# Side-chain changes in a minibinder for an H-type lectin domain-containing protein

The target is an H-type lectin domain-containing protein from Rhodobacterales.

Target sequence: MKRLNSHQIGIDEGFVSLFDHWAQTTVMWDGAGERTVRATVSFDEPFAEPPTVSLSIAVLDADNESYLRLNLRTEDVTTTDFTIAADTWEDTRIARLGMRWTAIGVLVDTDELWDV

Starting binder sequence: HSAEELAAVRATIEEAFRKAREQVREADKGDPSVYEQIVQHAPLNFDGRRYRQQVEYVRAPNGPWTRSAELLGDPPEEVRRVFEEVVAEQ

Co-folded model of the target and the binder:
């Protein structure tokens, strides 16, 4: 459990379309074996420390003739950005994957921005 | 809307492209047979309203980078024009 100062907690969120084969071909649909797609997301404003980031699947369009294999992770969470990584493997075929993300963390203290 | 505010809008869009290209350069040091996607999804503030921009670079395995850029929300014409101008320069 992370302890946050309630006066300076920020929540940032958004949507990212990681890939969409019907717009631009992707190895997640056409390929085989180990495959990874990454997307780096910038926050609306910096956090004071690297935030906690949660991912949710918003769009999933997968083949119904192969097993669904999907691993989702966050990487390189900093005060300014983080990376979403999506892995698949074997004969899995995924045409579209869209993610919602939520970041919760400590904001820069606005009182420190005021000059006395 | 002032020239100063539109200049700030332009600079913000250019920064998103600069960050994305730096990531492209880092990805190019890796295995070219790997699918890569780089997305800069960042705020764009104008006239007291927040819009968002998305700059995307995608490389199919052993293929060239392709680029797309999108301005999200319902931006005023002058913001859209600046966005289109910066995209065309990239």
């Amino acid at each position: 459990m992370k302890r946050l100062n309630s006066h300076q907690i920020g929540i940032d969120e958004g949507f990212v379309s990681l890939f969409d084969h019907w717009a631009q071909t992707t190895v997640m649909w056409d390929g085989a074996g180990e495959r990874t797609v990454r997307a780096t997301v910038s926050f609306d404003e910096p956090f004071a420390e690297p935030p906690t980031v949660s991912l949710s699947i918003a769009v999933l369009d997968a083949d119904n003739e192969s097993y669904l294999r999907l691993n989702l992770r966050t990487e390189d969470v900093t005060t300014t950005d983080f990376t979403i990584a999506a892995d698949t493997w074997e004969d899995t075929r995924i045409a579209r994957l869209g993610m919602r993300w939520t970041a919760i963390g400590v904001l820069v203290d606005t009182d420190e921005l005021w000059d006395v | 809307h002032s020239a100063e505010e539109l200049a700030a809008v332009r600079a913000t869009i250019e920064e998103a492209f600069r960050k994305a290209r730096e990531q492209v350069r880092e990805a190019d040091k890796g295995d070219p047979s790997v699918y890569e996607q780089i997305v800069q999804h960042a705020p764009l503030n104008f006239d007291g309203r927040r819009y968002r921009q998305q700059v995307e670079y995608v490389r199919a395995p052993n293929g060239p980078w392709t680029r797309s850029a999108e301005l999200l929300g319902d931006p005023p014409e002058e913001v859209r024009r600046v966005f289109e101008e910066v995209v065309a320069e990239q």

All structures and binding effects here are predicted by computation, not measured in experiments.

## Round 1: P to R at position 43

Changing P to R at position 43, in the binder's first strand, gives a design inferior by the score to the start. The proline rests against target D44. Arginine could in principle pair with that acid, but the variant has no reliably placed complex, and P43 stays.

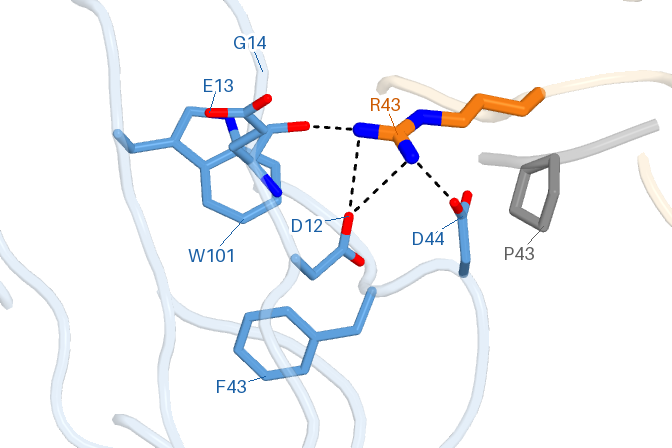
P to R at position 43, with the old side chain gray, the new one orange and target residues, including D12, F43 and D44, blue. Here and below, any dashes link polar atoms that lie close in one sampled model; the text goes by what most predictions agree on, which may be fewer bonds.

## Round 2: P to I at position 61

The loop mutation P to I at position 61 is inferior by the score. Binder P61 has no lasting contact with the target, and the variant's placement is uncertain, so contacts do not explain the result.

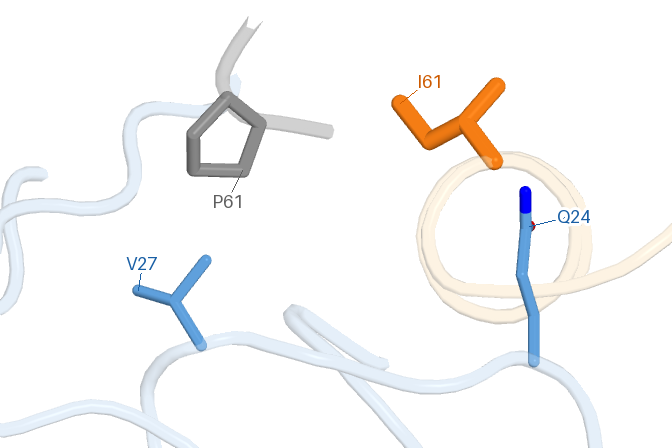
P to I at position 61, overlaid on the earlier pose, with target Q24 and V27.

## Round 3: H to K at position 41

With H to K at position 41, the design is inferior by the score. This first-strand histidine only grazes target F15, T40, V41 and S42. A flexible, charged lysine may fit the site less well, though no dependable pose shows how.

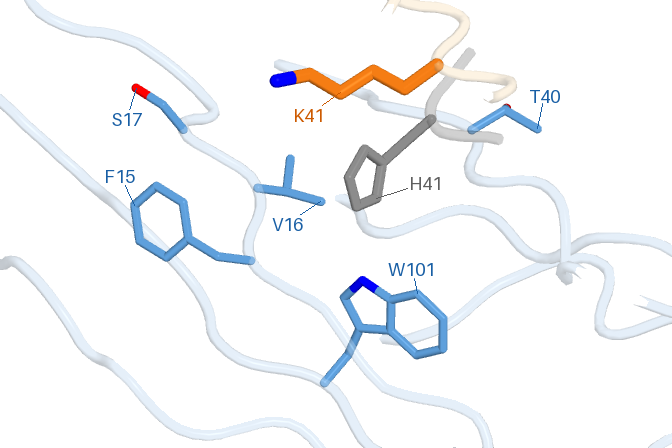
H to K at position 41, with target F15, V16, S17 and T40.

## Round 4: H to W at position 41

H to W at position 41 also proves inferior by the score. Tryptophan keeps an aromatic ring where histidine brushes the target, but the binder no longer docks convincingly. Its extra bulk may be hard to accommodate.

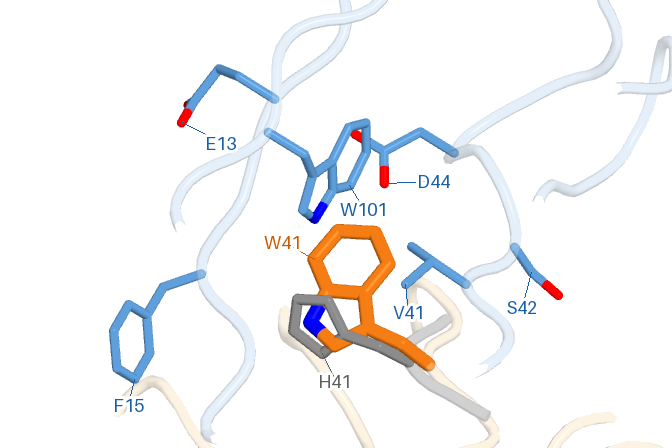
H to W at position 41, overlaid on the earlier pose, with target F15, V41, S42 and W101.

## Round 5: P to H at position 43

By the score, P to H at position 43 is inferior to the start, and the complex is poorly defined. Histidine, like arginine, gives up the compact, rigid ring beside target D44, which suggests that proline's shape or backbone restraint matters.

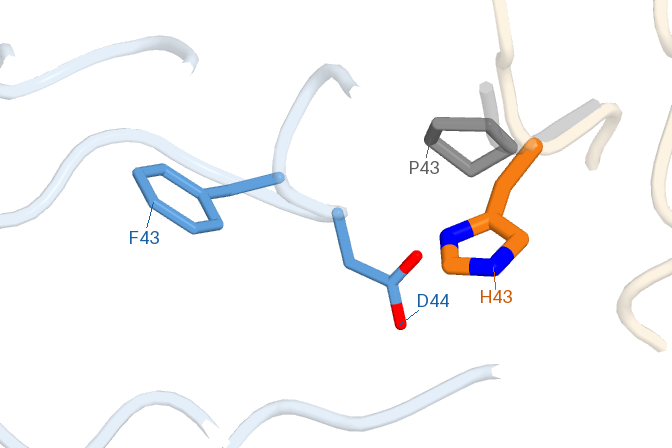
P to H at position 43, overlaid on the earlier pose, with target F43 and D44.

## Round 6: Q to W at position 37

Mutating Q to W at position 37 leaves the design inferior by the score. The first-strand glutamine lies against target V37 and hydrogen-bonds to the backbone of target L18. The variant cannot be placed reliably, perhaps because a bulky ring cannot reproduce the amide's bond.

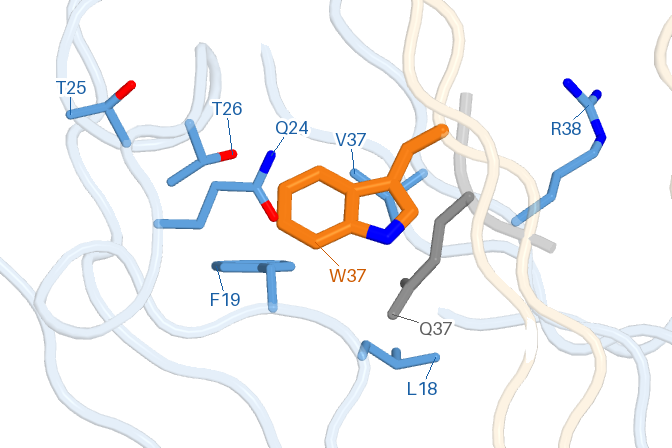
Q to W at position 37, with target L18, F19, V37 and R38.

## Round 7: H to I at position 41

The variant with H to I at position 41 is inferior by the score. Histidine's glancing contacts give way to an uncertain pose. A branched hydrocarbon may be a poor substitute for a flat, polar ring.

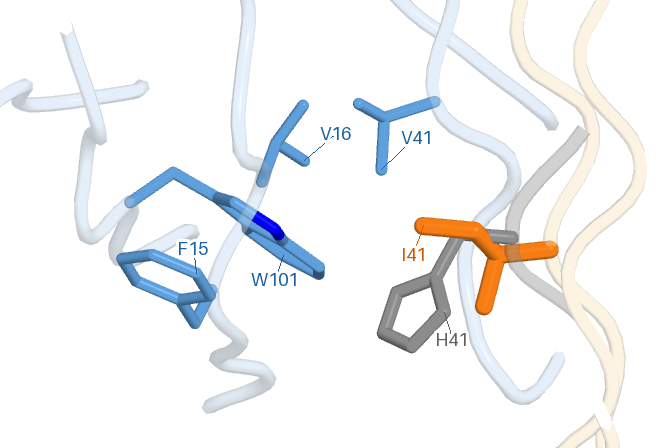
H to I at position 41, overlaid on the earlier pose, with target F15, V16 and V41.

## Round 8: Y to I at position 35

Y to I at position 35 is inferior by the score, so the start remains the best design so far. From a binder loop, tyrosine leans on target V27 and V37. The smaller isoleucine may cover this patch less well, although its placement is too doubtful to tell.

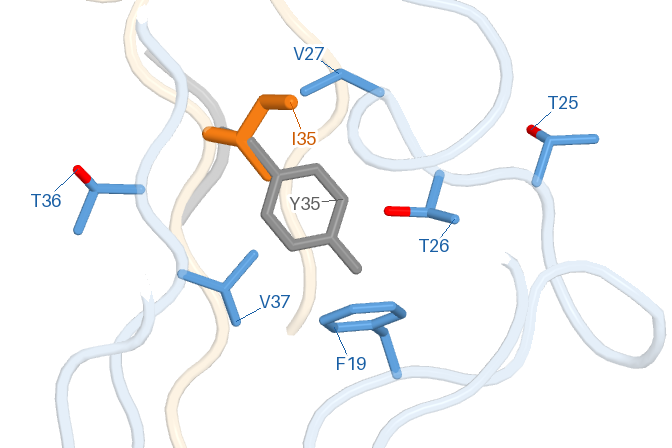
Y to I at position 35, overlaid on the earlier pose, with target T26, V27 and V37.

## Round 9: V to Q at position 39

V to Q at position 39 is far superior by the score and is carried forward. The first-strand valine simply sits against target A39. Glutamine keeps that contact and hydrogen-bonds to the backbone of target S17 and L18, while its main chain pairs with that of target T40. Binder H41 also settles against target V41. The longer, polar side chain probably anchors the strand by reaching backbone groups that valine cannot satisfy.

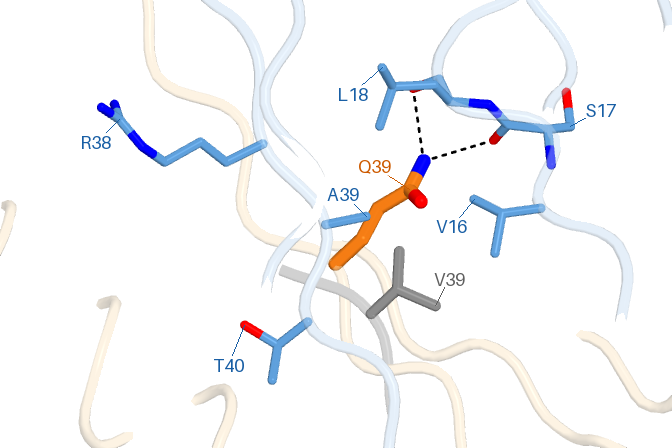
V to Q at position 39, with target S17, L18, A39 and T40.

## Round 10: Q to M at position 37

Against the new best design so far, Q to M at position 37 is inferior by the score. Methionine still touches target V37 and makes main-chain hydrogen bonds with target T36 and R38, but the bond to target L18 disappears.

Binder V34 gains contact with target E34, and binder Y35 with target M28 and R35. However, binder Q39 loses its bond to target S17, and binder P43 leaves target S42 and F43. The added packing apparently cannot offset these losses.

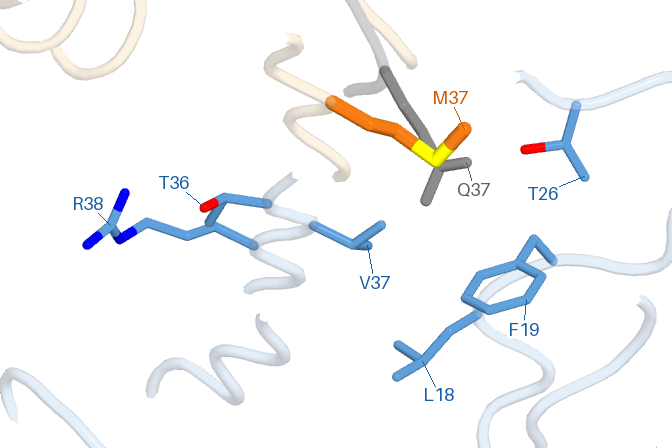
Q to M at position 37, with target L18, T36, V37 and R38.

## Round 11: H to L at position 41

A change of H to L at position 41 is far inferior by the score. Leucine preserves histidine's packing against target V16 and V41 and its main-chain bonds with target T40 and S42. Elsewhere, binder V58 parts from target Q24. These contacts hardly explain so large a drop.

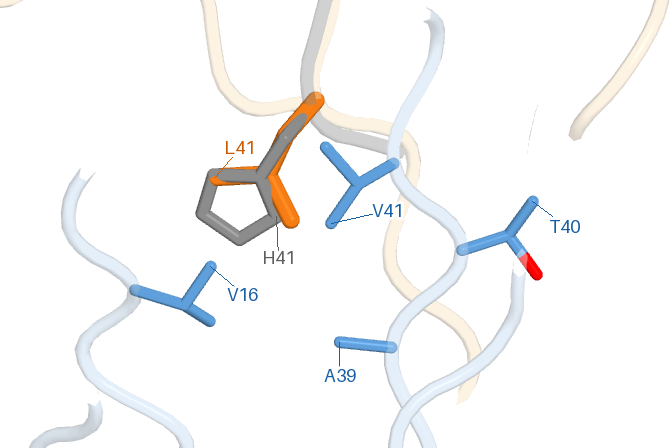
H to L at position 41, with target V16, T40 and V41.

## Round 12: Q to V at position 53

Q to V at position 53 is superior by the score and joins Q39 in the best design so far. Neither residue at this second-strand position steadily touches the target, so contacts offer no explanation. Valine favors strand conformations and may stabilize the binder's own sheet.

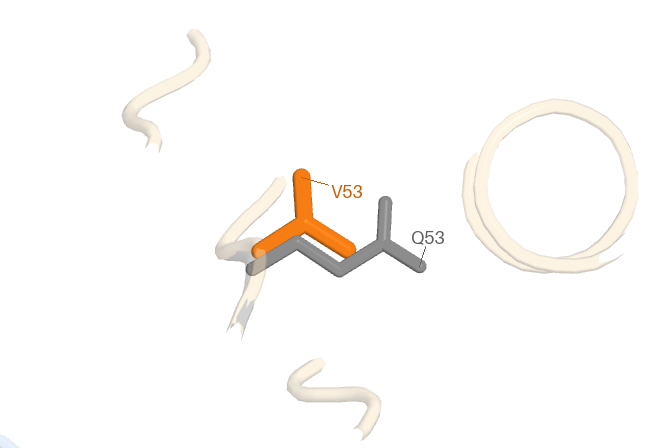
Q to V at position 53, with no target residue near enough to draw.

## Round 13: Q to M at position 37

Made with binder V53 present, Q to M at position 37 is far inferior by the score. Glutamine here hydrogen-bonds to the backbone of target L18 and R38. Methionine lies against target F19 and V37 and bonds to target R38 only through its main chain.

Binder Q23 gains a hydrogen bond to target T40, and binder Q39 a main-chain bond to target R38. Yet binder Y35, Q39 and P43 lose their links to target T26, S17 and F43, respectively. Removing the amide seems to disturb the strand's seating.

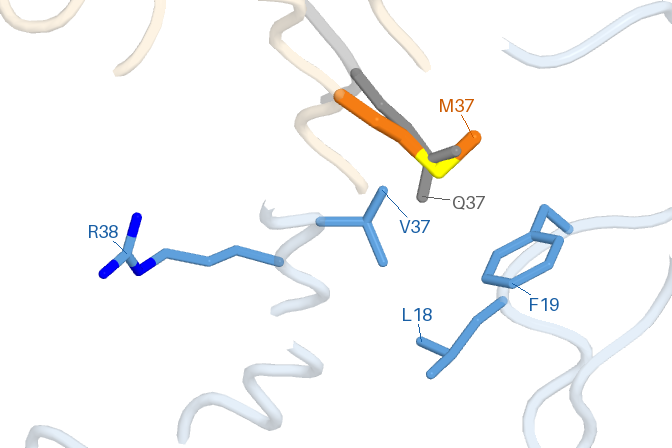
Q to M at position 37, with target L18, F19, V37 and R38.

## Round 14: Q to R at position 40

The design with Q to R at position 40 is superior by the score, and the mutation is kept. Arginine rests on target T40, as this first-strand glutamine does. Elsewhere, binder R52 gains a salt bridge with target D12, while binder K19 loses its bridge with target D81. The benefit may be indirect, or may reflect added positive charge near an acidic surface.

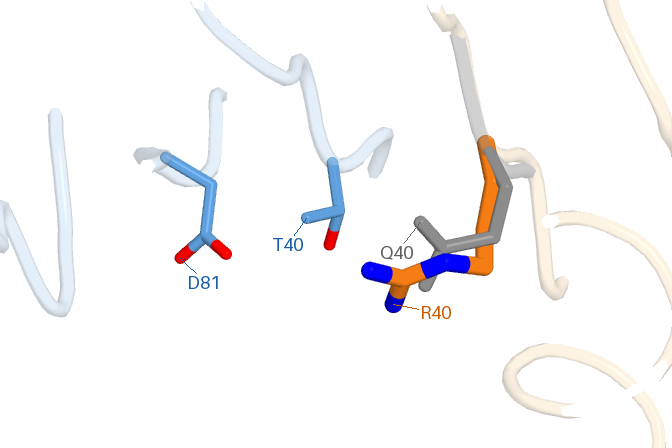
Q to R at position 40, with target T40 and D81.

## Round 15: Y to M at position 35

By the score, Y to M at position 35 is far inferior. Methionine retains tyrosine's contacts with target T26 and V27 and adds target T25, but binder Q37 loses its bond to the backbone of target R38. Together with the isoleucine result, this suggests that tyrosine's broad ring positions the loop better than an aliphatic chain does.

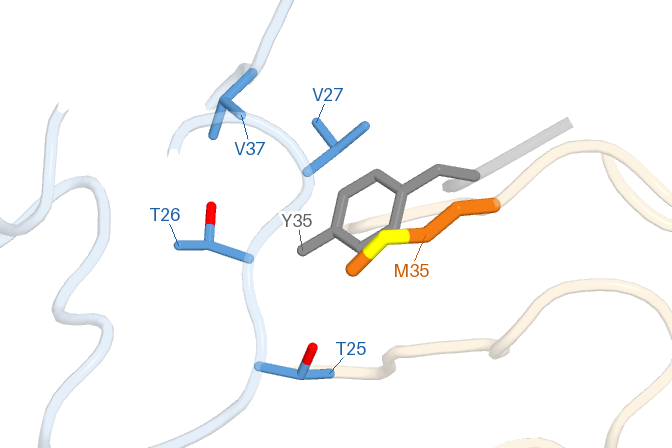
Y to M at position 35, with target T25, T26 and V27.

## Round 16: Q to N at position 37

Q to N at position 37 comes out far inferior by the score. Asparagine touches target V37 and pairs with target R38 through its main chain, but lacks glutamine's side-chain bonds to target L18 and R38. Binder R40 gains a salt bridge with target D81, whereas binder Y35, Q39 and R52 lose their links to target T26, S17 and D12, respectively. One carbon shorter, the amide probably cannot reach its partners.

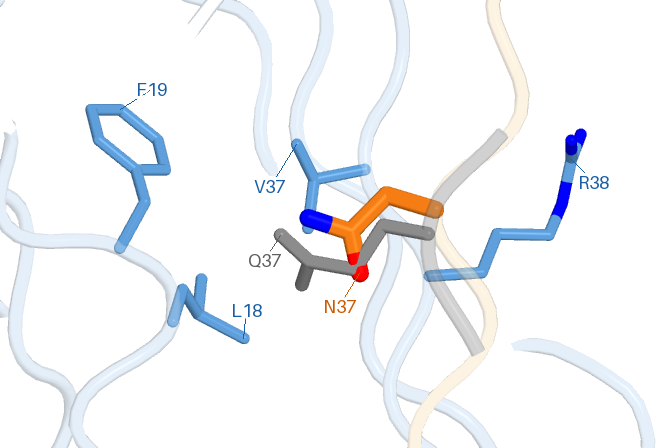
Q to N at position 37, with target L18, F19, V37 and R38.

## The resulting design

The best design overall comes from round 14 and is far superior by the score to the start. It combines V to Q at position 39, Q to V at position 53 and Q to R at position 40, and its interface is predicted with confidence.

Final binder sequence: HSAEELAAVRATIEEAFRKAREQVREADKGDPSVYEQIQRHAPLNFDGRRYRVQVEYVRAPNGPWTRSAELLGDPPEEVRRVFEEVVAEQ

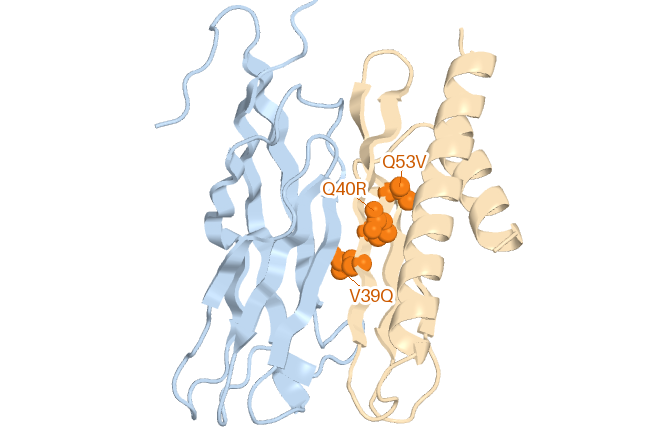
The final complex, with the target pale blue, the binder pale orange and side chains that differ from the start as orange spheres.

## What this target wants from a binder

The predictions favor a binder strand that pairs with the main chain of target T40 and S42, with glutamines at binder positions 37 and 39 reaching the target backbone around S17, L18 and R38. They also favor binder Y35 against target T26 and V27, binder H41 against target V16 and V41, and binder P43 against target S42 and D44.

In the modelled complex, binder R50 and R52 form salt bridges with target D12 and D44, although no round varies these arginines. Arginine is preferred at binder position 40, as is valine at position 53, away from the target.

The predictions disfavor shortening or removing the binder's amide side chain at 37, making 35 aliphatic, and the tested replacements of binder H41, P43 and P61. Extra hydrophobic contact appears to be a poor trade when it costs hydrogen bonds to the target's backbone.